# Fitting a nanobody to the P2 subunit of phenol 2-monooxygenase

A glutamine on a short helical stretch sat in the middle of this binding site, with hydrophobic side chains to one side and a run of acidic ones to the other. It belonged to the target, the P2 subunit of Pseudomonas phenol 2-monooxygenase, and the binder was a 118-residue nanobody. All structures and binding effects described here came from computational prediction, not from experiments at the bench.

Target sequence: MSLVFIVLQDNDNARYLVEGIVEDNPQAKVLHQPALIRIEAENRLEIRRDTMEEKFGRTWDVQEMLVDVITIGGNVDEDEERFVLEWKN

Starting nanobody: QVQLQESGGGLVQAGGSLRLSCAASGSTSGIIFMGWYRQAPGKEREFVAAISSKGRTSYADSVKGRFTISRDNAKNTVYLQMNSLKPEDTAVYYCAVLHSSYGAYAYWGQGTQVTVSS

In silico complex, binder last:
Amino acid sequence: MSLVFIVLQDNDNARYLVEGIVEDNPQAKVLHQPALIRIEAENRLEIRRDTMEEKFGRTWDVQEMLVDVITIGGNVDEDEERFVLEWKN
Amino acid sequence: QVQLQESGGGLVQAGGSLRLSCAASGSTSGIIFMGWYRQAPGKEREFVAAISSKGRTSYADSVKGRFTISRDNAKNTVYLQMNSLKPEDTAVYYCAVLHSSYGAYAYWGQGTQVTVSS
Repeated sequence: MSLVFIVLQDNDNARYLVEGIVEDNPQAKVLHQPALIRIEAENRLEIRRDTMEEKFGRTWDVQEMLVDVITIGGNVDEDEERFVLEWKN
Repeated sequence: QVQLQESGGGLVQAGGSLRLSCAASGSTSGIIFMGWYRQAPGKEREFVAAISSKGRTSYADSVKGRFTISRDNAKNTVYLQMNSLKPEDTAVYYCAVLHSSYGAYAYWGQGTQVTVSS
């Protein structure tokens, strides 16, 4: 099992991030903890610019999300369209 | 570990310019991207600009055309050239890095104050 995850600060901005992530990763599990939101999935999480622009109602780049990120588990591959987490075997 | 040192902040009149620097030291191999984020009094921290290790840049809409991010790979330093400054740009500017050691981890600087007077 290759679990990837993102841990976010639990604030209003992170709510939009969670909605966009779950939309594009229907297998992901969202865990609410004190002051934190953890999103985890087996193998892969993909965060997509186009989905986030819809959620935020404005232009958005994956480089913005660092504002809310506490930690990430997975190897990162990013470009202007998406931010992908998966462990490389 | 990565340490970040910001510099270049200060007081400037509206319409003026400042150049911020952020020098990364420590375990600097594996940096995915570096960027600038800001927090004005009473507001949440917001994105300003970032540049990846591949040179891909992004900007918040509020700063496009006025701010330019660049990097010096030999020095592991990013710069933010801020032109046509407005009072709304007043904030503490933080440098941050996404680093790939054992997955990814975010590192933050202590911040540098930018104040734009009208």

Residues are numbered sequentially along each chain, not by an antibody scheme. At the start, the binder's F33 and A50 lay against that glutamine, target Q63, while its framework residues Y37 and W108 covered target L66 and V67. CDR2 faced the acidic stretch around target E78, and CDR3 reached target I72. At each step, a script mutated the best design so far, called the incumbent, and the variant was compared with it.

## 1. S52D/Y59H

Following S52D/Y59H, the binder was predicted to bind far more tightly. In CDR2, S52 had only grazed target Q63 and E78, whereas D52 rested against E78 despite their like charges. Y59 had made no steady contact, and H59 just brushed target D61.

Nearby, binder F47 gained contact with target D61. Binder R56 gave up its salt bridge to that aspartate and its contact with Q63, and moved a backbone hydrogen bond from target D79 to E78. These shifts did not clearly explain the gain, and neither mutation could be credited alone. The double mutant became the incumbent.

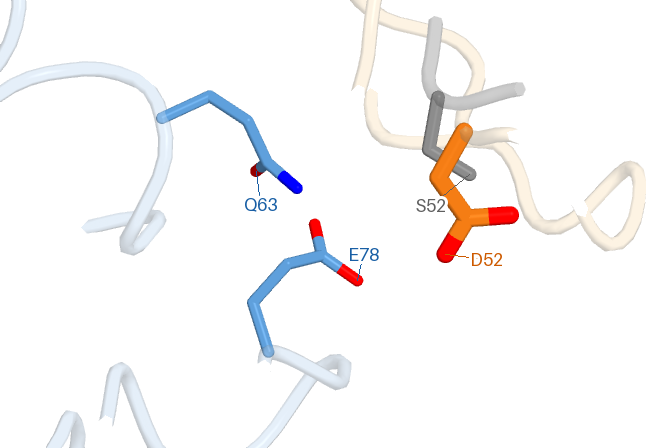
S52D beside target Q63 and E78, with the old side chain in gray, the new one in orange and target residues in blue. These views use one predicted model apiece and draw its polar contacts as dashes; the text counts only contacts that most of the models share.

## 2. G103L/A106F

The predicted effect of G103L/A106F on binding was strongly negative. In CDR3, G103 had skimmed target I72, G74, N75 and W87, and A106 had sat against target L66. The variant could not be placed reliably on the target. Both mutations added bulk, so crowding at either position was plausible. The incumbent stayed.

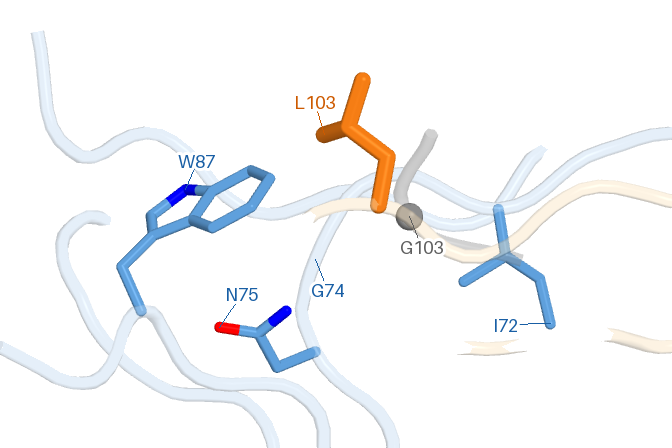
G103L with target I72, G74, N75 and W87.

## 3. F33T/A104S

The F33T/A104S pair severely compromised predicted affinity and was dropped. F33, in CDR1, had covered target Q63 and L66, and A104, in CDR3, had touched target I72. No trustworthy complex emerged. Both replacements put hydroxyl groups where nonpolar side chains had met the target, but their effects could not be separated.

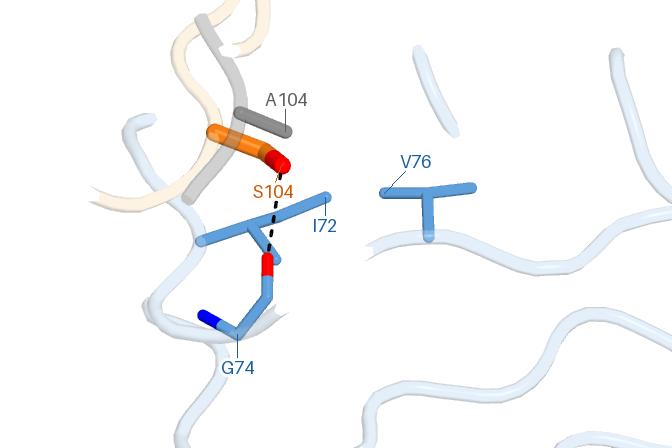
A104S with target I72, G74 and V76.

## 4. Y102S

After Y102S, the binder was expected to bind much less tightly. The CDR3 tyrosine had leaned on target W87, which serine scarcely reached. An aromatic ring offers a broad surface to a tryptophan, and losing that surface probably caused the decline. The incumbent kept Y102.

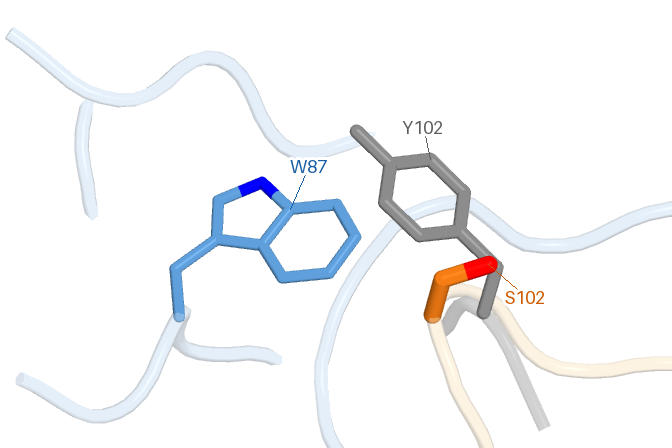
Y102S next to target W87.

## 5. Y102F/A104F

The modelled effect of Y102F/A104F was a large loss of binding. The incumbent's Y102 and A104 had contacted target W87 and I72, respectively, and the variant found no dependable binding position. Y102F removed only a hydroxyl, while A104F added a whole ring. That made A104F the likelier cause, although this step did not isolate it. Neither was kept.

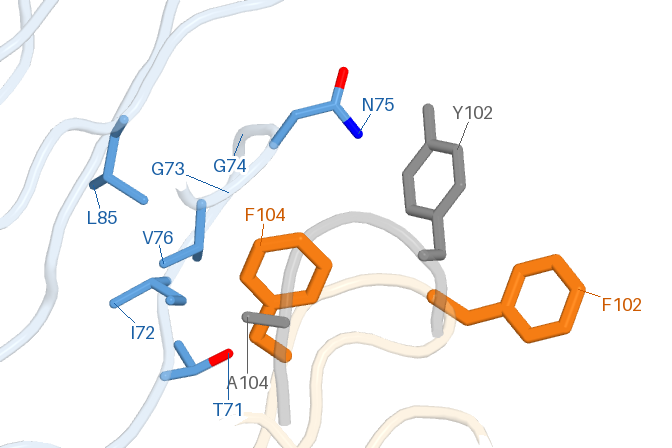
A104F and Y102F near target residues including I72, G74, N75, V76 and L85.

## 6. A104Y

The A104Y mutation sharply reduced computed affinity and was discarded. A methyl group had fitted against target I72, and with tyrosine in its place the binding geometry became uncertain. In the starting design, A104 had also formed a backbone hydrogen bond with I72. Such a close approach may have left little room for a ring.

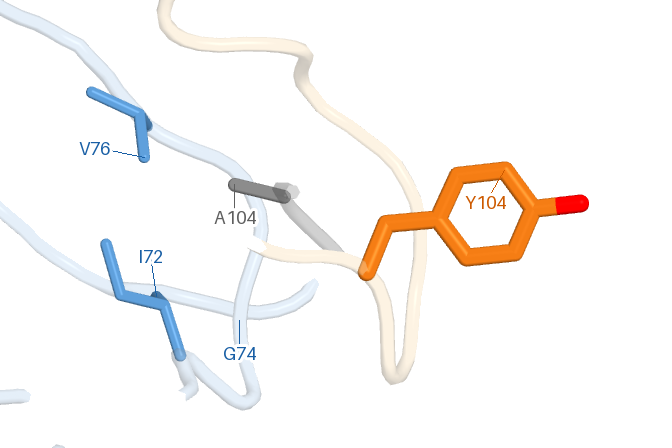
A104Y laid onto the earlier design's pose, with target I72, G74 and V76.

## 7. F33Y

With F33Y, the binder was predicted to hold the target far more weakly. Adding one hydroxyl to the CDR1 ring that covered target Q63 and L66 left no convincing complex. A buried hydroxyl needs both space and a hydrogen-bonding partner, and this spot may have lacked one or both. F33 was retained.

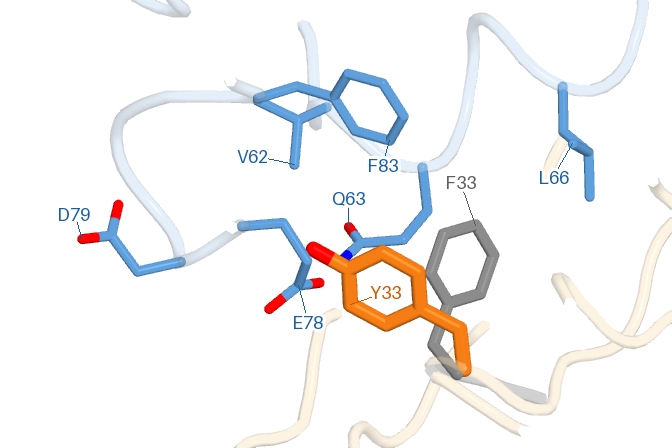
F33Y laid onto the earlier design's pose, among target residues including Q63, L66, E78 and F83.

## 8. F33R/L98F

The computed effect of F33R/L98F was heavily unfavorable. F33 had lain against target Q63 and L66, and L98, in CDR3, against target F83. The variant's placement was unreliable. Arginine might seem suited to an acidic target, but here it replaced a ring beside a leucine, while F98 added bulk. Either could have disrupted the fit, and the incumbent stood.

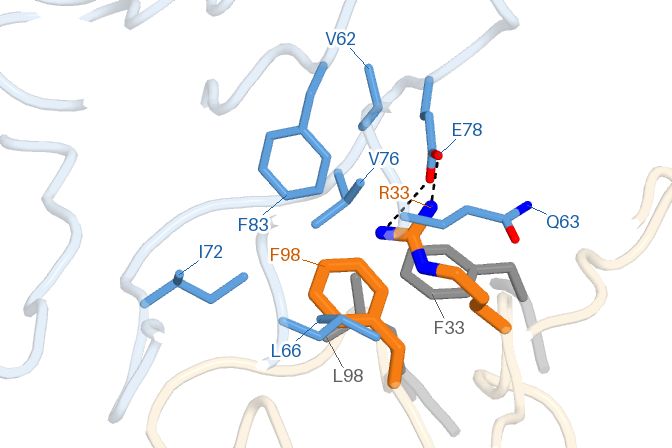
F33R and L98F with target residues including Q63, L66, E78 and F83.

## 9. F33T/S58G

The F33T/S58G pair greatly weakened predicted affinity and was set aside. Threonine again replaced the ring over target Q63 and L66, and glycine removed the CDR2 hydroxyl that had hydrogen-bonded to target D61. No credible arrangement of the two proteins resulted. F33T had now appeared in two much poorer variants, which cast suspicion on it without isolating it.

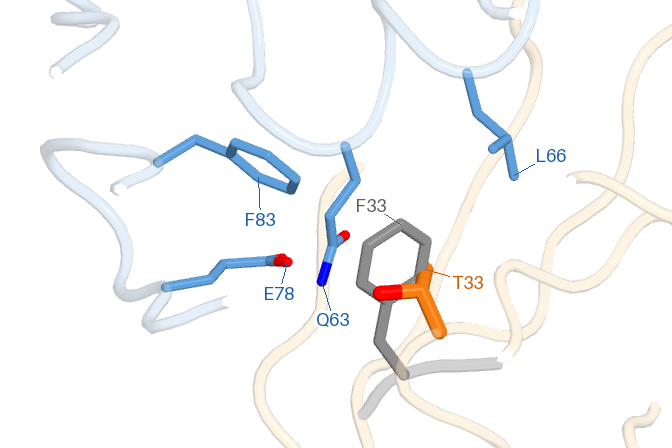
F33T with target Q63, L66, E78 and F83.

## 10. I32F

Following I32F, the binder was expected to bind far less tightly. I32, in CDR1, had nestled against target V76 on a strand, and the phenylalanine version did not dock with any certainty. Both side chains are hydrophobic, so size or shape was the more likely problem. I32 stayed.

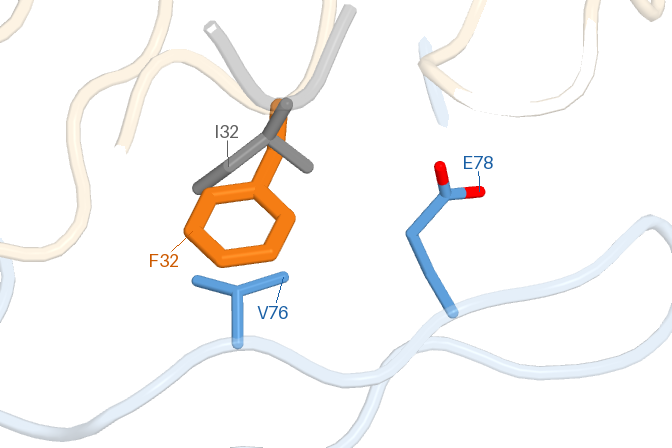
I32F near target V76 and E78.

## 11. A50F

The effect of A50F on modelled binding was strongly adverse. A50, in CDR2, had sat directly against target Q63, and with phenylalanine there the complex could not be predicted reliably. Binder F33, Y37 and F47 already surrounded that glutamine, so another ring probably had nowhere to go. The mutation was rejected.

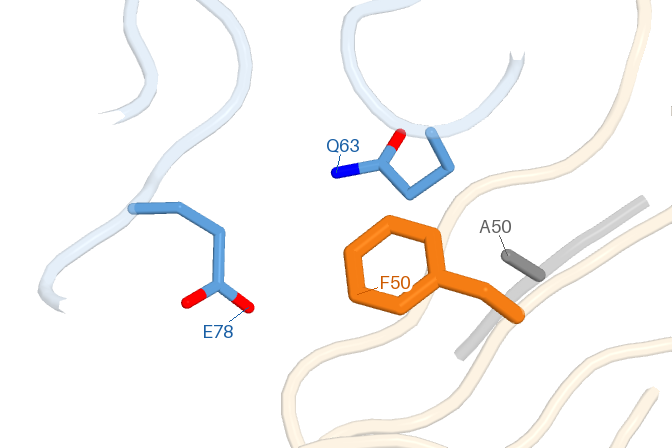
A50F with target Q63 and E78.

## 12. I32L/S101E

The I32L/S101E pair cut predicted affinity steeply and was not carried forward. L32 still contacted target V76, as isoleucine had, and CDR3 position 101 made no steady contact as either serine or glutamate. Binder D52 lost its contact with target E78. Extra negative charge might have been unwelcome near an acidic target, but these small contact changes did not account for so large a loss.

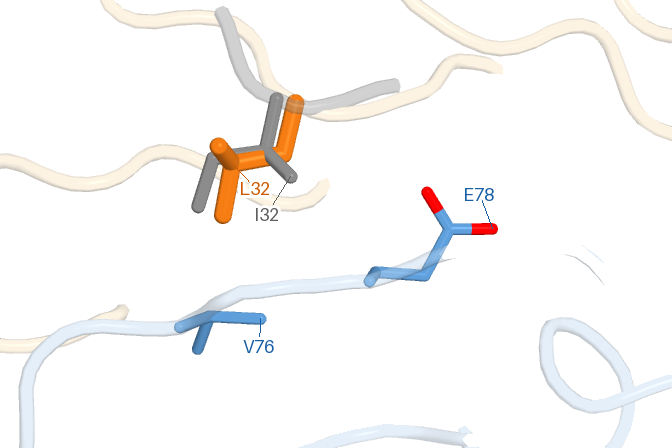
I32L beside target V76 and E78.

## 13. A104D

After A104D, computed binding was much weaker. Aspartate lost the alanine's contact with target I72 and found no lasting partner. Its CDR3 neighbors engaged target T71 instead, G103 through a backbone hydrogen bond and Y105 through packing. A carboxylate is costly to bury against isoleucine, which may have displaced the loop. The incumbent was unchanged.

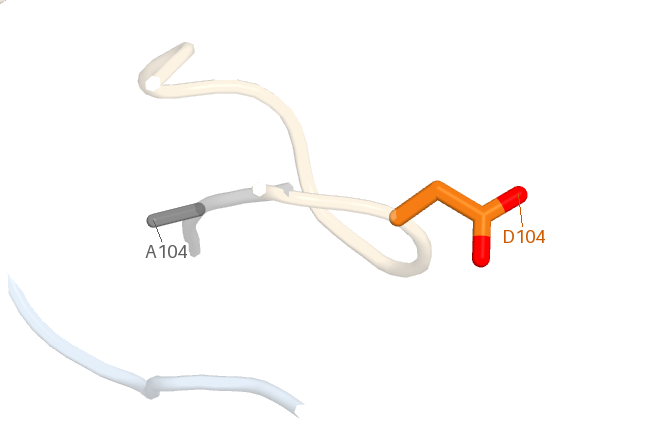
A104D with the old binder laid onto the new pose, and no target residue close enough to be drawn.

## 14. I32L

The predicted effect of I32L alone was strongly negative. The isoleucine had rested on target V76, and this time the leucine variant had no well-supported placement. The loss in step 12 therefore did not require S101E. Leucine differs from isoleucine only in where it branches, so together with I32F this suggested a need for isoleucine's particular shape. I32 was kept.

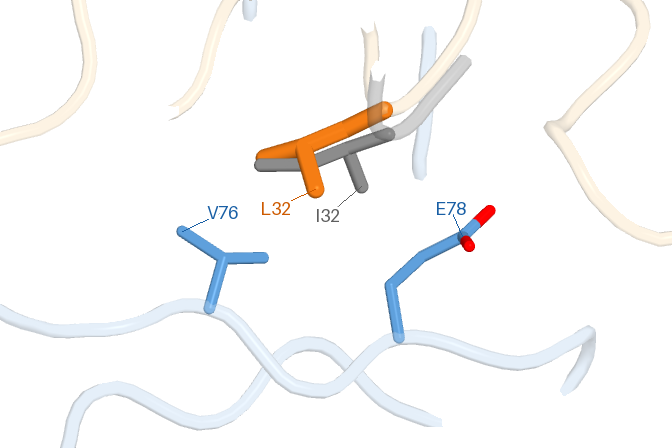
The single mutation I32L with target V76 and E78.

## 15. F33I/R56L

The F33I/R56L pair lowered modelled affinity, plainly though less drastically. I33 kept contact with target Q63 but exchanged L66 for E78. In CDR2, R56 had formed a salt bridge with target E78, hydrogen-bonded to its backbone and touched D79. L56 instead touched target E80 and made a backbone hydrogen bond with Q63.

Binder K54 picked up the E78 backbone, and binder R45 met target V67. However, binder F47 lost target D61 and Q63, and the binder's own D61 lost its packing against target T59. The cost could not be assigned to either mutation, and both were dropped.

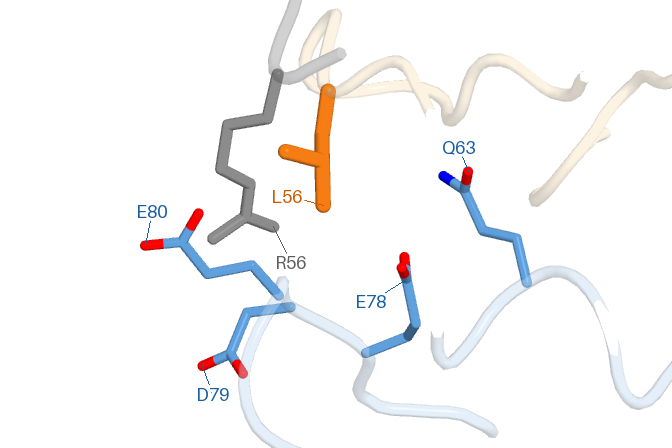
R56L with target Q63, E78, D79 and E80.

## 16. A50F/D52S

With A50F/D52S, the binder was predicted to bind far less well. The pair put a ring in place of the alanine against target Q63 and restored the original serine beside target E78. No reliable complex formed in the prediction. A50F alone had done the same, so this step revealed little about position 52. The incumbent remained.

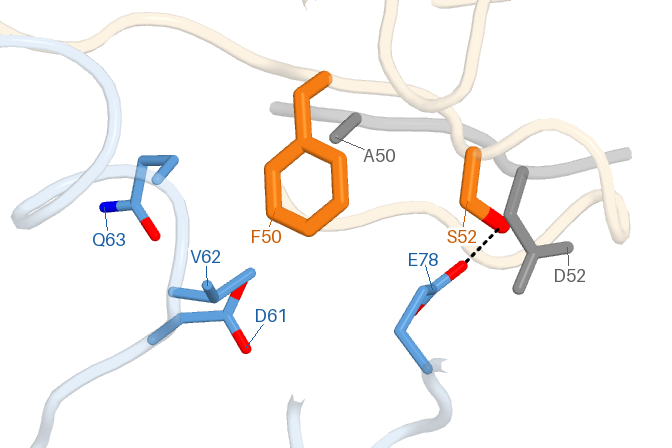
A50F and D52S with target D61, V62, Q63 and E78.

## 17. A104N

The computed effect of A104N was a large drop in binding. Like aspartate, asparagine failed to hold the CDR3 contact with target I72. Since it is neutral, charge alone could not explain the pattern. Every replacement tried here was larger than alanine, and most were more polar, which suggested a tight, nonpolar spot. A104 stayed.

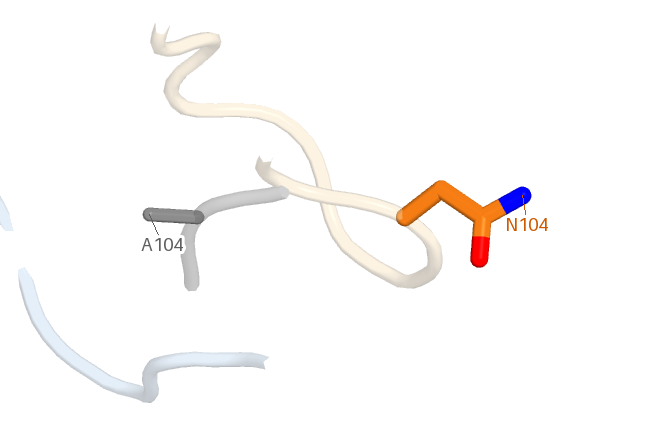
A104N with the old binder laid onto the new pose, where no target residue lies near enough to be drawn.

## 18. R56N

The R56N mutation boosted predicted affinity. Asparagine gave up the arginine's salt bridge and backbone hydrogen bond to target E78, along with its contact with D79, and only grazed E80. Meanwhile binder K54, also in CDR2, formed a salt bridge with target D77 and took over the hydrogen bond to the E78 backbone. The shorter side chain may have let lysine engage the acidic strand more favorably than arginine had. This variant became the incumbent.

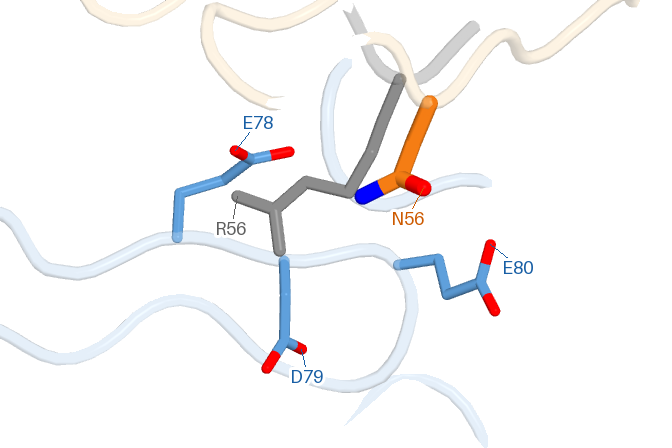
R56N with target E78, D79 and E80.

## The resulting design

The best design carried S52D/R56N/Y59H, all in CDR2. It was predicted to bind far better than the starting nanobody, with a confidently modelled interface.

Final nanobody: QVQLQESGGGLVQAGGSLRLSCAASGSTSGIIFMGWYRQAPGKEREFVAAIDSKGNTSHADSVKGRFTISRDNAKNTVYLQMNSLKPEDTAVYYCAVLHSSYGAYAYWGQGTQVTVSS

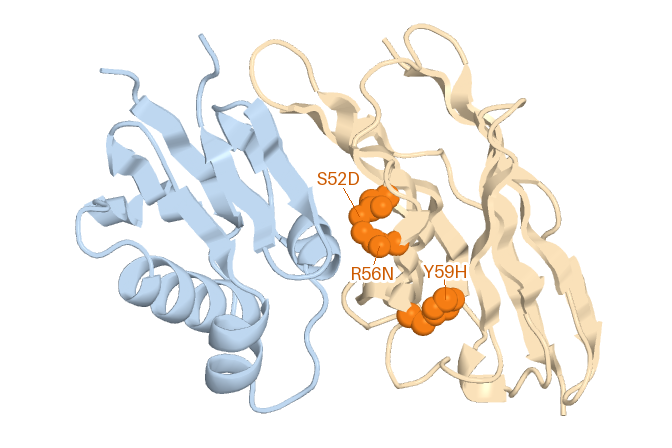
The final complex, with the target in pale blue, the binder in pale orange and the side chains that differ from the start as orange spheres.

## What the predictions favored

At the target's helix, the predictions favored phenylalanine at binder position 33, covering Q63 and L66, and a small alanine at 50 against Q63. Binder Y37, F47, A106 and W108 completed the cover of the helix, while S58 hydrogen-bonded to Q63. These five were never mutated alone.

Along the target's strands, the preference was for closely fitted nonpolar side chains: binder I32 on V76, A104 on I72 and, less directly tested, L98 on F83. Binder Y102 was also favored over serine, although its contact with target W87 was not among the final design's main ones.

At the acidic edge, the favored arrangement had binder K54 pairing with target D77, a short, neutral N56, and D52 together with H59. Simply counting opposite charges would have been a poor guide, since D52 sat beside target E78 and removing R56 helped.

The predictions argued against new rings at binder positions 32, 50 and 104, larger polar or charged groups at 104, and even the conservative swaps I32L and F33Y. They favored preserving the exact hydrophobic fit and adjusting the polar CDR2 residues at its rim.